Editing a nanobody against a Bro-N domain-containing protein

Target, a Bro-N domain-containing protein from Bacillales: MAAEQRLSQVLTKKLGYYVPISEIGYETIWFMKDEVDNKLIPPQIIEHLAQPIIANSASFTDADGNYYLVIIIEIGLPEPYEVWLVNDEIVSDFLGDVD

Starting nanobody, numbered sequentially rather than by an antibody scheme: QVQLVETGGGLVQPGGSLRLSCTASGFTFGDKYDNWVRQAPGKGLEWLSGIRVDSGTTYYADSVKGRFTISRDNAKNTLYLQMNSLQPDDTAVYFCAKLVRRRFGRFDIPYYRAYWGQGTQVTVSS

Predicted complex (target, then binder):
């Protein structure tokens, strides 16, 4: 699933207005396994990944200045791993009431 | 304008050697981690080797360990791959990927953006 499409869908539901893909920043990013923060990517996920870790990220800043970021790792995993951040903090229950 | 150019590919017999180079045209800011990756016909990308620019620490995939040597010339920002004992299954397009350190938004979690070249063909055939 493309990260920008995922962020658009989730935020449209969470914010109560349409967040189009055209408003979303997108980047393919790399992590080195020995440098990645285990709070961001847990060791049980890292152990299944090749070096380097290739991920997709999507970001959006709302009108109030809140910064939303999702990082999605698909390559090398049976199911995608994703982590959500709001204002630079990991939010483990971000998807609680979304799909 | 940032362009990476891989050179040094070609046709070689099994057991032969090649040295690949990767040079950035007009590119002078600090990549921090440089890599060689290859793609054989009909297959996905295979990471081969990496080198950290600041420490010179090198990493190798098991498939090439002992046969390939990564190095760089820091003054010229040129990346090299010395390939020895080449076999037919080393036939692929070889890419360099120069990684520039970035951070997410307003916090300092390191990640890398890769700059790629168009690749150089290596063919190992009798």
């Amino acid at each position: 699933m493309a990260a920008e499409q995922r962020l658009s869908q989730v935020l449209t539901k969470k914010l109560g207005y349409y967040v189009p893909i055209s408003e979303i920043g997108y980047e393919t990013i790399w992590f080195m396994k020995d440098e990645v923060d285990n709070k961001l990517i847990p060791p049980q996920i890292i152990e299944h990944l090749a070096q380097p870790i290739i991920a997709n990220s999507a970001s959006f800043t709302d009108a109030d200045g809140n910064y939303y970021l999702v990082i999605i790792i698909e390559i090398g995993l049976p199911e995608p791993y994703e982590v959500w951040l709001v204002n630079d903090e990991i939010v483990s229950d971000f998807l609680g009431d979304v799909d | 304008q940032v362009q990476l150019v891989e050179t040094g590919g070609g046709l070689v017999q099994p057991g032969g050697s090649l040295r690949l180079s990767c040079t950035a045209s007009g590119f002078t800011f600090g990549d921090k981690y440089d890599n060689w990756v290859r793609q054989a016909p009909g297959k996905g990308l295979e990471w081969l080797s990496g080198i950290r620019v600041d420490s010179g620490t090198t990493y190798y995939a098991d498939s090439v360990k002992g046969r390939f040597t990564i190095s760089r010339d820091n003054a010229k920002n040129t990346l090299y791959l010395q390939m020895n004992s080449l076999q037919p299954d080393d036939t692929a397009v070889y890419f360099c990927a120069k990684l520039v350190r970035r951070r997410f938004g307003r916090f300092d979690i390191p990640y890398y953006r890769a700059y790629w070249g168009q690749g150089t063909q290596v063919t190992v055939s009798s």

Every structure and binding effect here is computed, not measured.

Round 1. R106, in the binder's CDR3 loop, rests against target Y67. What would you expect from R106->N?

Prediction: Expect roughly unchanged binding, so the starting design remains the current lead. N106 loses Y67 and only grazes target D88, suggesting that the arginine's contact contributes little.

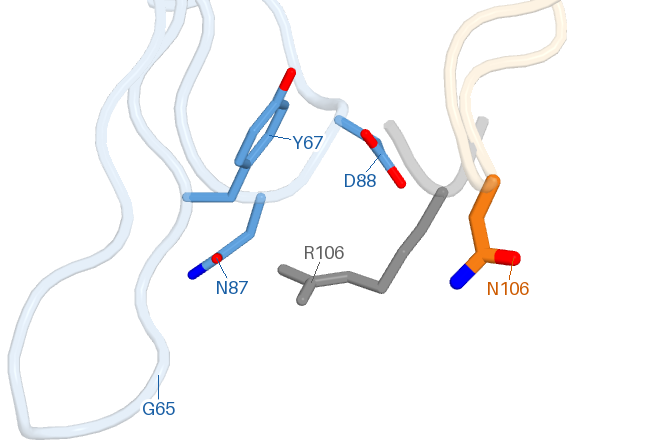
R106->N near target G65, Y67, N87 and D88, with the old side chain gray, the new one orange and target residues blue. Throughout, dashed lines are the polar contacts of just the one model drawn; only those that persist from model to model count as bonds in the text.

Round 2. Binder Y59 in CDR2 grazes target D34. In CDR3, L99 lies against target W30 and R102 has no stable partner. Are Y59->K, L99->H and R102->K tolerated together?

Prediction: No, modelled affinity drops, and the edits are discarded. No reliable bound structure emerges. Polar histidine may suit the tryptophan less well than leucine does, but its effect is not isolated.

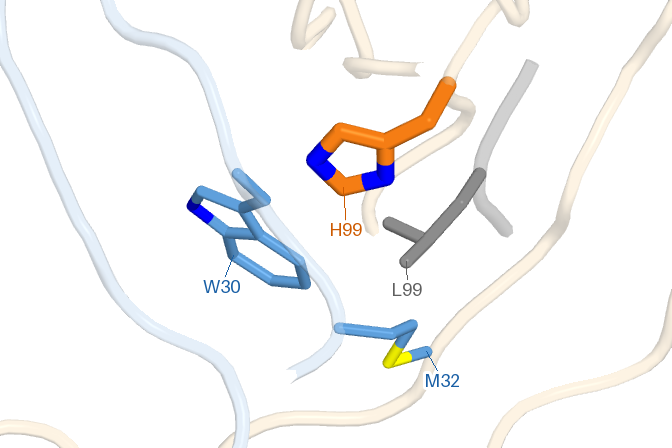
L99->H beside target W30 and M32.

Round 3. In CDR3, Y111 hydrogen-bonds to target E27 and lies against E27, I29 and F31, while binder R102 makes no lasting contact. How do R102->S and Y111->D alter recognition?

Prediction: Modelled recognition is about the same, and the current lead stays. D111 keeps only F31, and binder F104 and F107 lose target I29 and D88, respectively. New contacts may compensate: binder I109 meets target D37, and binder P110 meets target E35.

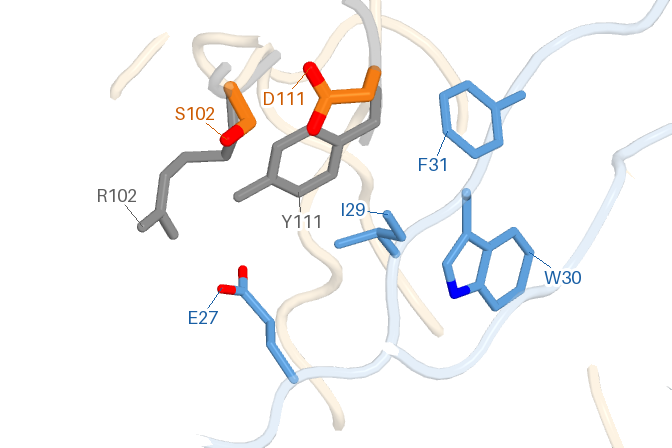
Y111->D and R102->S, with target E27, I29, W30 and F31.

Round 4. In CDR3, L99 touches target W30, and F104 covers target I29, F31, L69 and I71. Should you expect L99->F with F104->L to boost binding?

Prediction: Yes, a boost is predicted, and this becomes the current lead. F99 reaches target W30, M32 and P52, while L104 touches target L40, L69 and I71. Broader nonpolar contact at 99 may outweigh two losses, binder R52's salt bridge to target E35 and binder F107's contact with target L69, though this round cannot separate the edits.

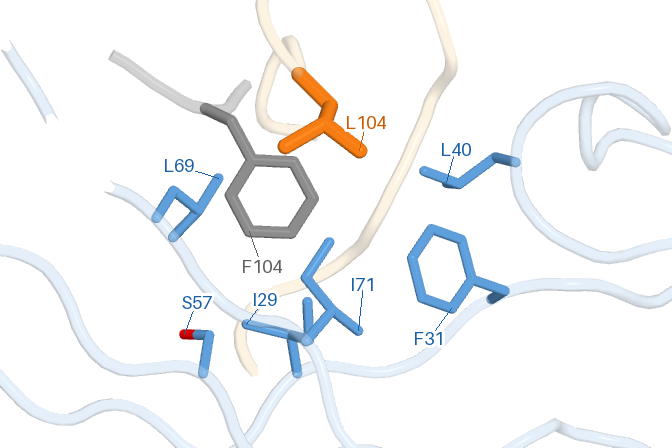
F104->L among target I29, F31, L40, S57, L69 and I71.

Round 5. Y33 in CDR1 touches target M32 and hydrogen-bonds to E35, while binder L104 sits on target L40, L69 and I71. How does affinity change with Y33->N and L104->H?

Prediction: Predicted affinity falls sharply, and neither edit is kept. The binder has no dependable placement. Asparagine may be too short to reach E35, and histidine too polar for the hydrophobic patch.

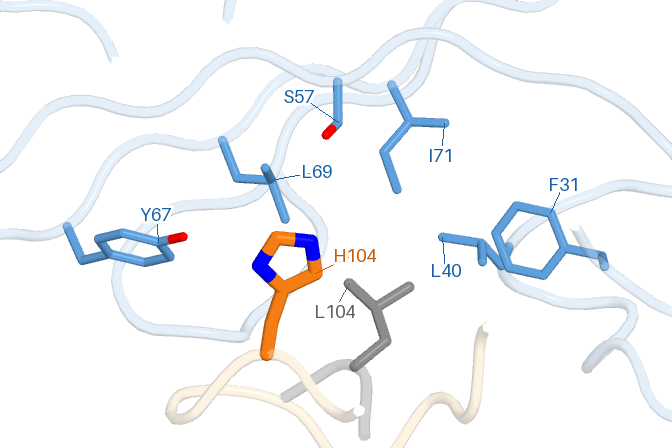
L104->H laid onto the earlier design's pose, with target F31, L40, S57, Y67, L69 and I71.

Round 6. Binder L104 contacts target L40, L69 and I71. What would you expect from the reversal L104->F alone?

Prediction: Expect much the same binding, so the current lead keeps leucine. F104 trades target L40 for I29 and retains L69 and I71. Either hydrophobic side chain seems to serve, which points to L99->F as the source of round 4's gain.

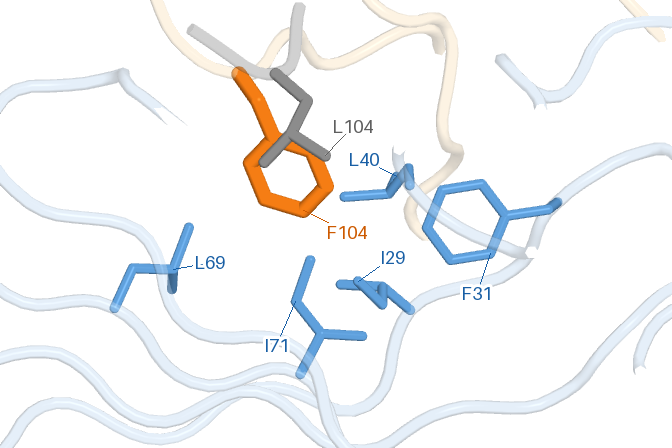
L104->F among target I29, F31, L40, L69 and I71.

Round 7. A97, at the base of CDR3, has no stable target contact in the current lead. Is A97->V tolerated?

Prediction: Yes, with computed affinity about unchanged, and the edit is not carried forward. Valine also finds no lasting partner, consistent with a neutral result.

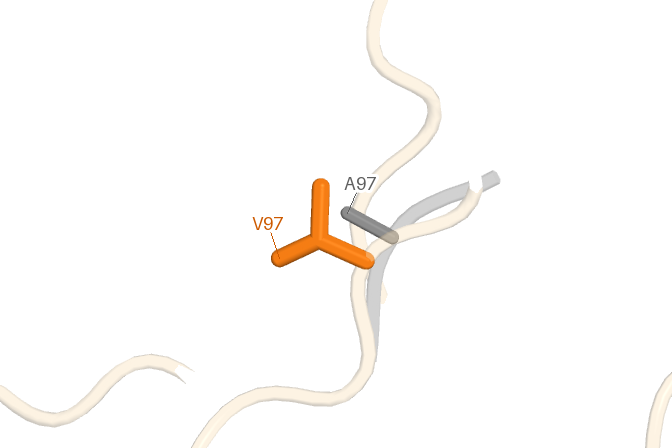
A97->V, with no target residue near enough to draw.

Round 8. F107 in CDR3 now only brushes target D88 and E89. How does F107->G alter recognition?

Prediction: Modelled recognition improves greatly, making this the current lead. G107 merely grazes D88, so contacts do not explain the gain. Glycine may permit a better loop conformation, or simply remove a bulky ring from an acidic neighbourhood.

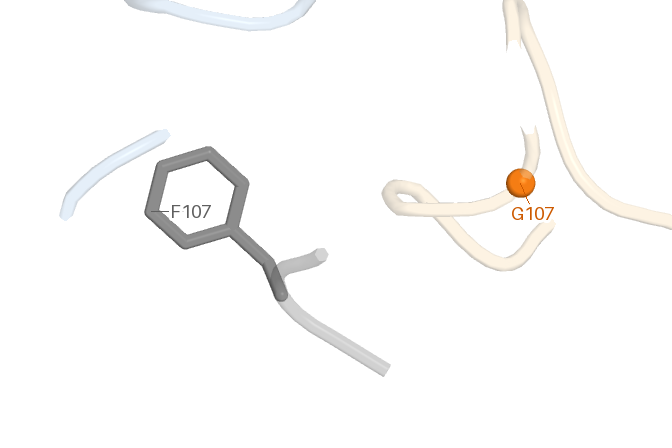
F107->G, with the old binder laid onto the new pose and no target residue near enough to draw.

Round 9. D108 in CDR3 sits near target D88, another negative charge. Should you expect D108->W to boost binding?

Prediction: No, expect little change, and the current lead stands. W108 removes the pairing of like charges but makes no stable contact. Any repulsion was probably minor.

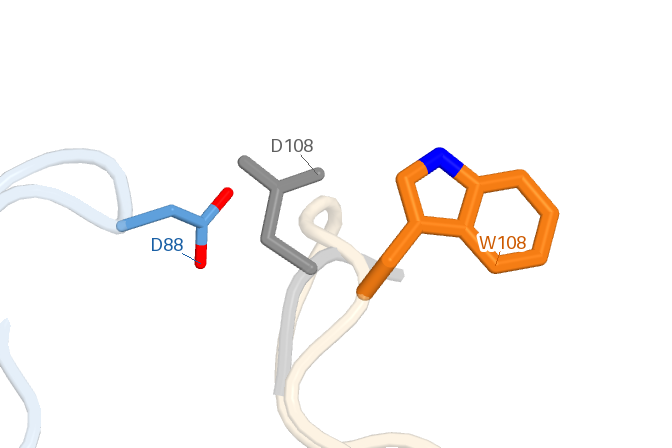
D108->W near target D88.

Round 10. In CDR3, F99 contacts target W30, M32 and P52, G105 brushes target Y67 and D88, and D108 lies near target D88. What happens to affinity with F99->Y, G105->A and D108->K?

Prediction: Predicted affinity falls steeply, and the edits are dropped. Without a trustworthy bound structure, the cause is uncertain. A hydroxyl at 99 could be costly to bury, or alanine at 105 could strain the loop.

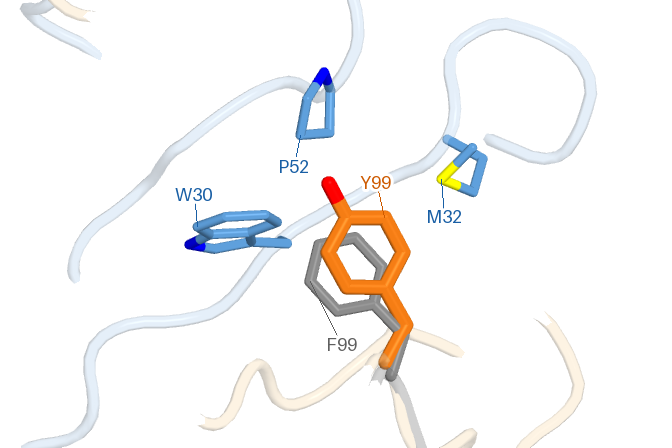
F99->Y beside target W30, M32 and P52.

Round 11. S55 in CDR2 has no stable partner. In CDR3, L104 touches target L69 and I71, and P110 skims target F31. What would you expect from S55->T, L104->F and P110->H?

Prediction: Expect stronger binding, and all three enter the current lead. F104 spans target I29, S57, L69 and I71, while T55 stays unengaged and H110 still skims F31. Wider coverage or release of proline's backbone constraint could help, but L104->F alone was neutral earlier, and no single edit can take the credit.

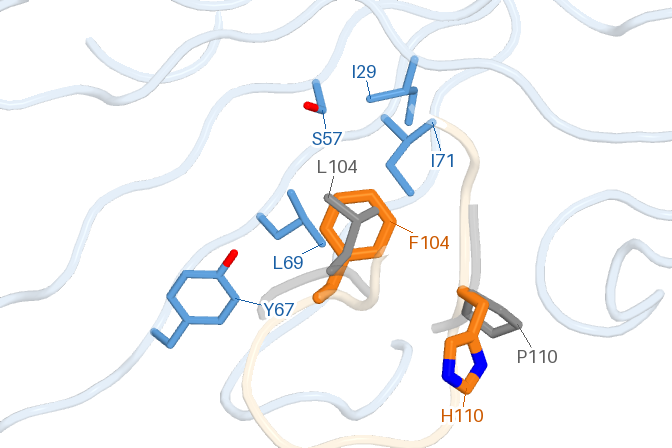
L104->F and P110->H, with target I29, S57, Y67, L69 and I71.

Round 12. Y112 in CDR3 pairs its backbone with target W30, lies against W30 and M32, and hydrogen-bonds to E35. Binder G105 brushes target Y67 and D88. Are G105->A and Y112->T tolerated?

Prediction: No, much of the predicted affinity is lost, and the current lead stays. No convincing complex is modelled. Threonine probably cannot replace tyrosine's ring and reach, although G105->A, shared with round 10, may also be responsible.

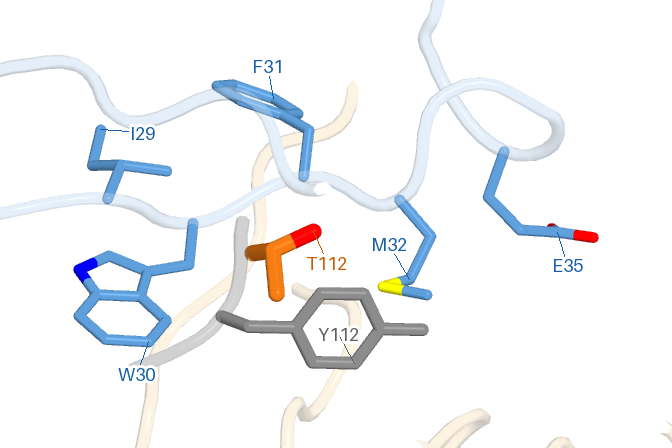
Y112->T near target I29, W30, F31, M32 and E35.

Round 13. Binder Y112 engages target W30, M32 and E35. How does Y112->H alone alter recognition?

Prediction: Modelled recognition worsens, so tyrosine stays. H112 keeps the backbone hydrogen bond and packing with W30 but loses M32 and E35. The smaller ring apparently cannot span the site.

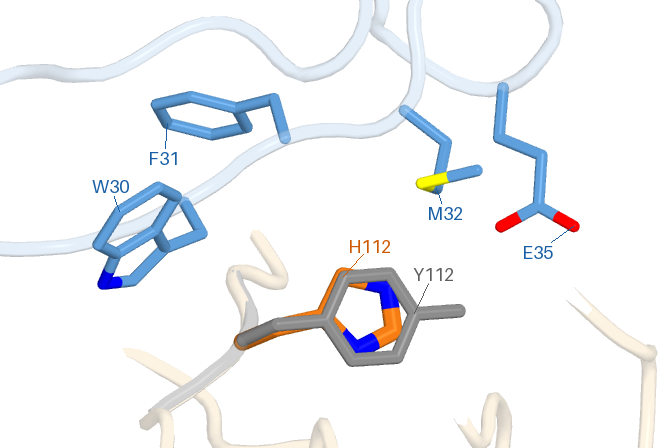
Y112->H near target W30, F31, M32 and E35.

Round 14. Binder F104 covers target I29, S57, L69 and I71, binder G107's backbone now hydrogen-bonds to target D88, and binder Y112 holds target W30, M32 and E35. Should you expect F104->W, G107->Q and Y112->S to boost binding?

Prediction: No, expect a large decline, and none is kept. The new contacts cannot be assigned reliably. Losing the ring at 112 is a plausible cause, as are crowding at 104 and reduced flexibility at 107.

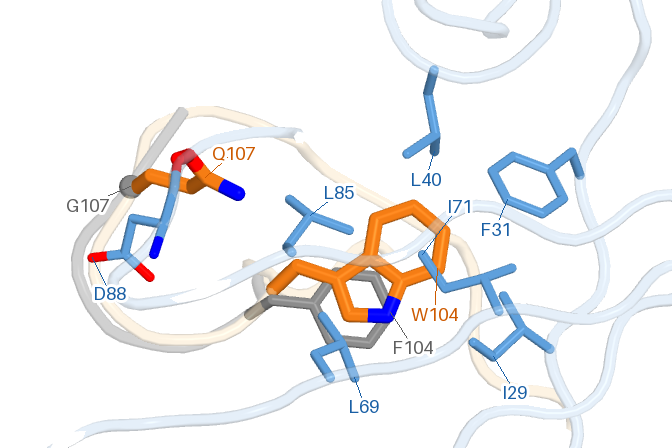
F104->W and G107->Q, with target I29, F31, L40, L69, I71, L85 and D88.

Round 15. In CDR3, F104 occupies the patch around target L69 and I71, and R113 forms a salt bridge with target E27. How does affinity respond to F104->R and R113->Y?

Prediction: Predicted affinity falls, and the current lead is retained. R104 leaves the patch to touch and hydrogen-bond with target Y67, while Y113 rests on target E27 and I29. Binder Y111 loses E27, binder R102 gains a salt bridge to it, and binder I109 moves from target L40 to L85. These replacements probably fail to repay the lost hydrophobic contact.

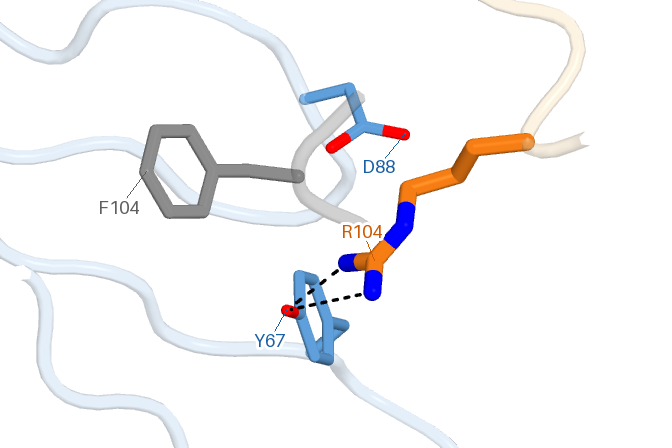
F104->R near target Y67 and D88, with the old binder laid onto the new pose.

Round 16. In CDR3, Y112 engages target W30, M32 and E35, R113 pairs with target E27, and A114 touches target W30. What would you expect from Y112->W, R113->K and A114->I?

Prediction: Expect far weaker binding, so the edits are set aside. The model settles on no clear arrangement. Lysine preserves the charge, but two enlarged side chains may overcrowd W30.

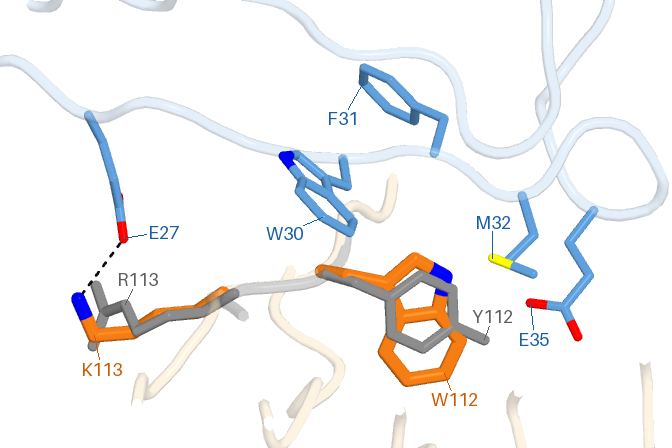
Y112->W and R113->K, with target E27, W30, F31, M32 and E35.

Round 17. Binder A97 still lacks a stable target contact. Is A97->V tolerated in the current lead?

Prediction: Yes, and predicted affinity even improves, so valine joins the current lead. V97 makes no lasting target contact, leaving the gain unexplained. Since this edit was neutral in round 7, it may support the loop only in its since-altered form.

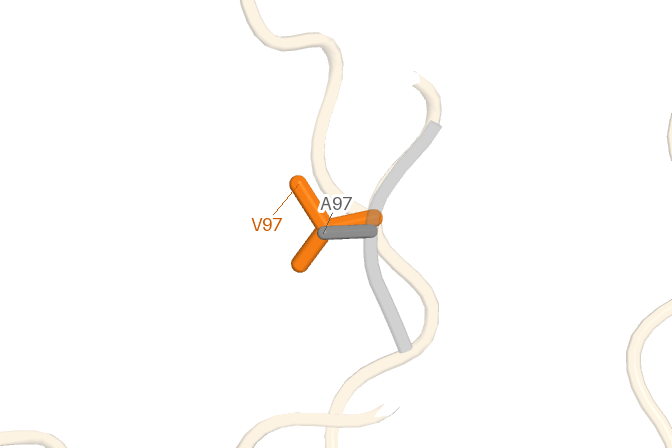
A97->V, with no target residue within drawing distance.

Round 18. Binder G107 hydrogen-bonds through its backbone to target D88. Binder Y112 lies against target W30, M32 and E35, hydrogen-bonding to W30's backbone and to E35. How do G107->L and Y112->F alter recognition?

Prediction: Modelled recognition worsens, and both edits are dropped. L107 touches D88 without the hydrogen bond. F112 keeps W30 and M32 and adds target F31, but loses E35. Binder F104 gains target F31 and binder I109 gains target D37, while binder Y111 loses its packing against target E27. Extra packing seems a poor substitute for the hydrogen bonds, though either edit could dominate.

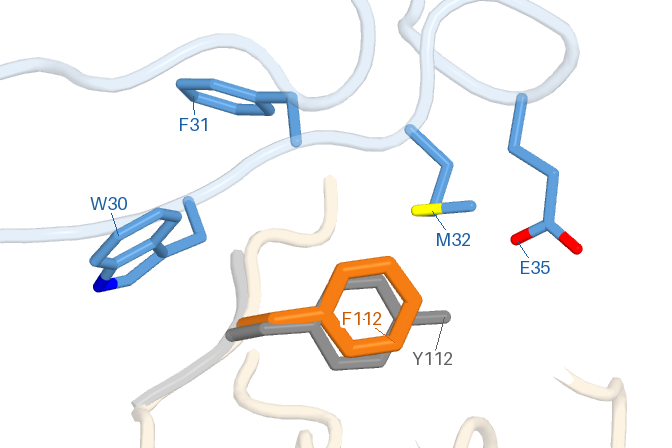
Y112->F near target W30, F31, M32 and E35.

Round 19. Binder F99 spans target W30, M32 and P52. Should you expect F99->L to boost binding?

Prediction: No, expect a decline, so phenylalanine stays. L99 retains only W30, which binder V97 now also touches. This single edit supports the idea that the ring's reach to M32 and P52 matters.

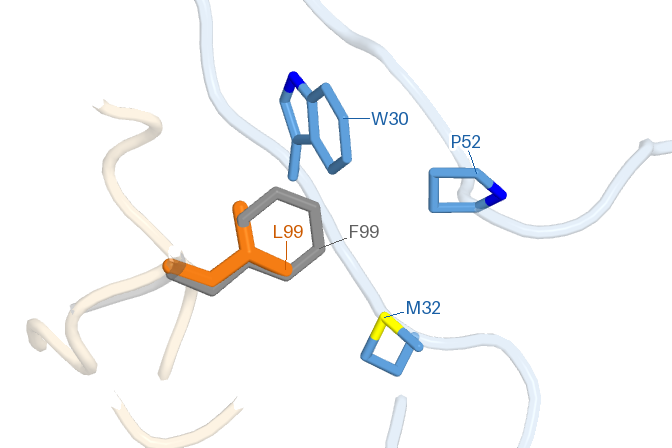
F99->L beside target W30, M32 and P52.

The best design overall comes from round 17. It carries S55->T, A97->V, L99->F, F107->G and P110->H, has a confidently modelled interface, and is predicted to bind far better than the start.

Final sequence: QVQLVETGGGLVQPGGSLRLSCTASGFTFGDKYDNWVRQAPGKGLEWLSGIRVDTGTTYYADSVKGRFTISRDNAKNTLYLQMNSLQPDDTAVYFCVKFVRRRFGRGDIHYYRAYWGQGTQVTVSS

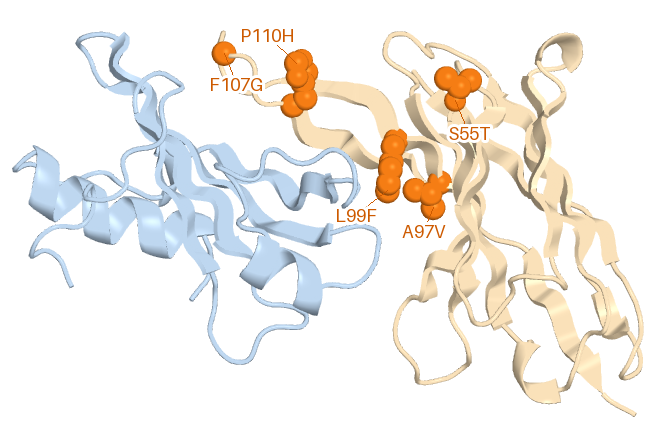
The final complex, with the target pale blue, the binder pale orange and side chains that differ from the start as orange spheres.

The predictions favor a binder that surrounds target W30 and M32 with aromatic side chains. Phenylalanine suits binder position 99, and tyrosine suits 112, where it combines backbone pairing, ring contact and a hydrogen bond to target E35. Binder Y33, A114 and W116 complete this cluster, and binder W47 rests on target Q51 and P52.

At 104, they favor phenylalanine or leucine against target L69 and I71. Glycine fares best at 107, where its backbone and that of binder R106 end up hydrogen-bonded to target D88. Binder Y111 and R113 engage target E27, although Y111 appears replaceable, and valine at 97 helps only in the later background.

The predictions argue against replacing Y112 or shrinking F99 to leucine. Polar or charged residues at 104, side chains at 107 and alanine at 105 also look unfavorable, though most of that evidence comes from combined edits.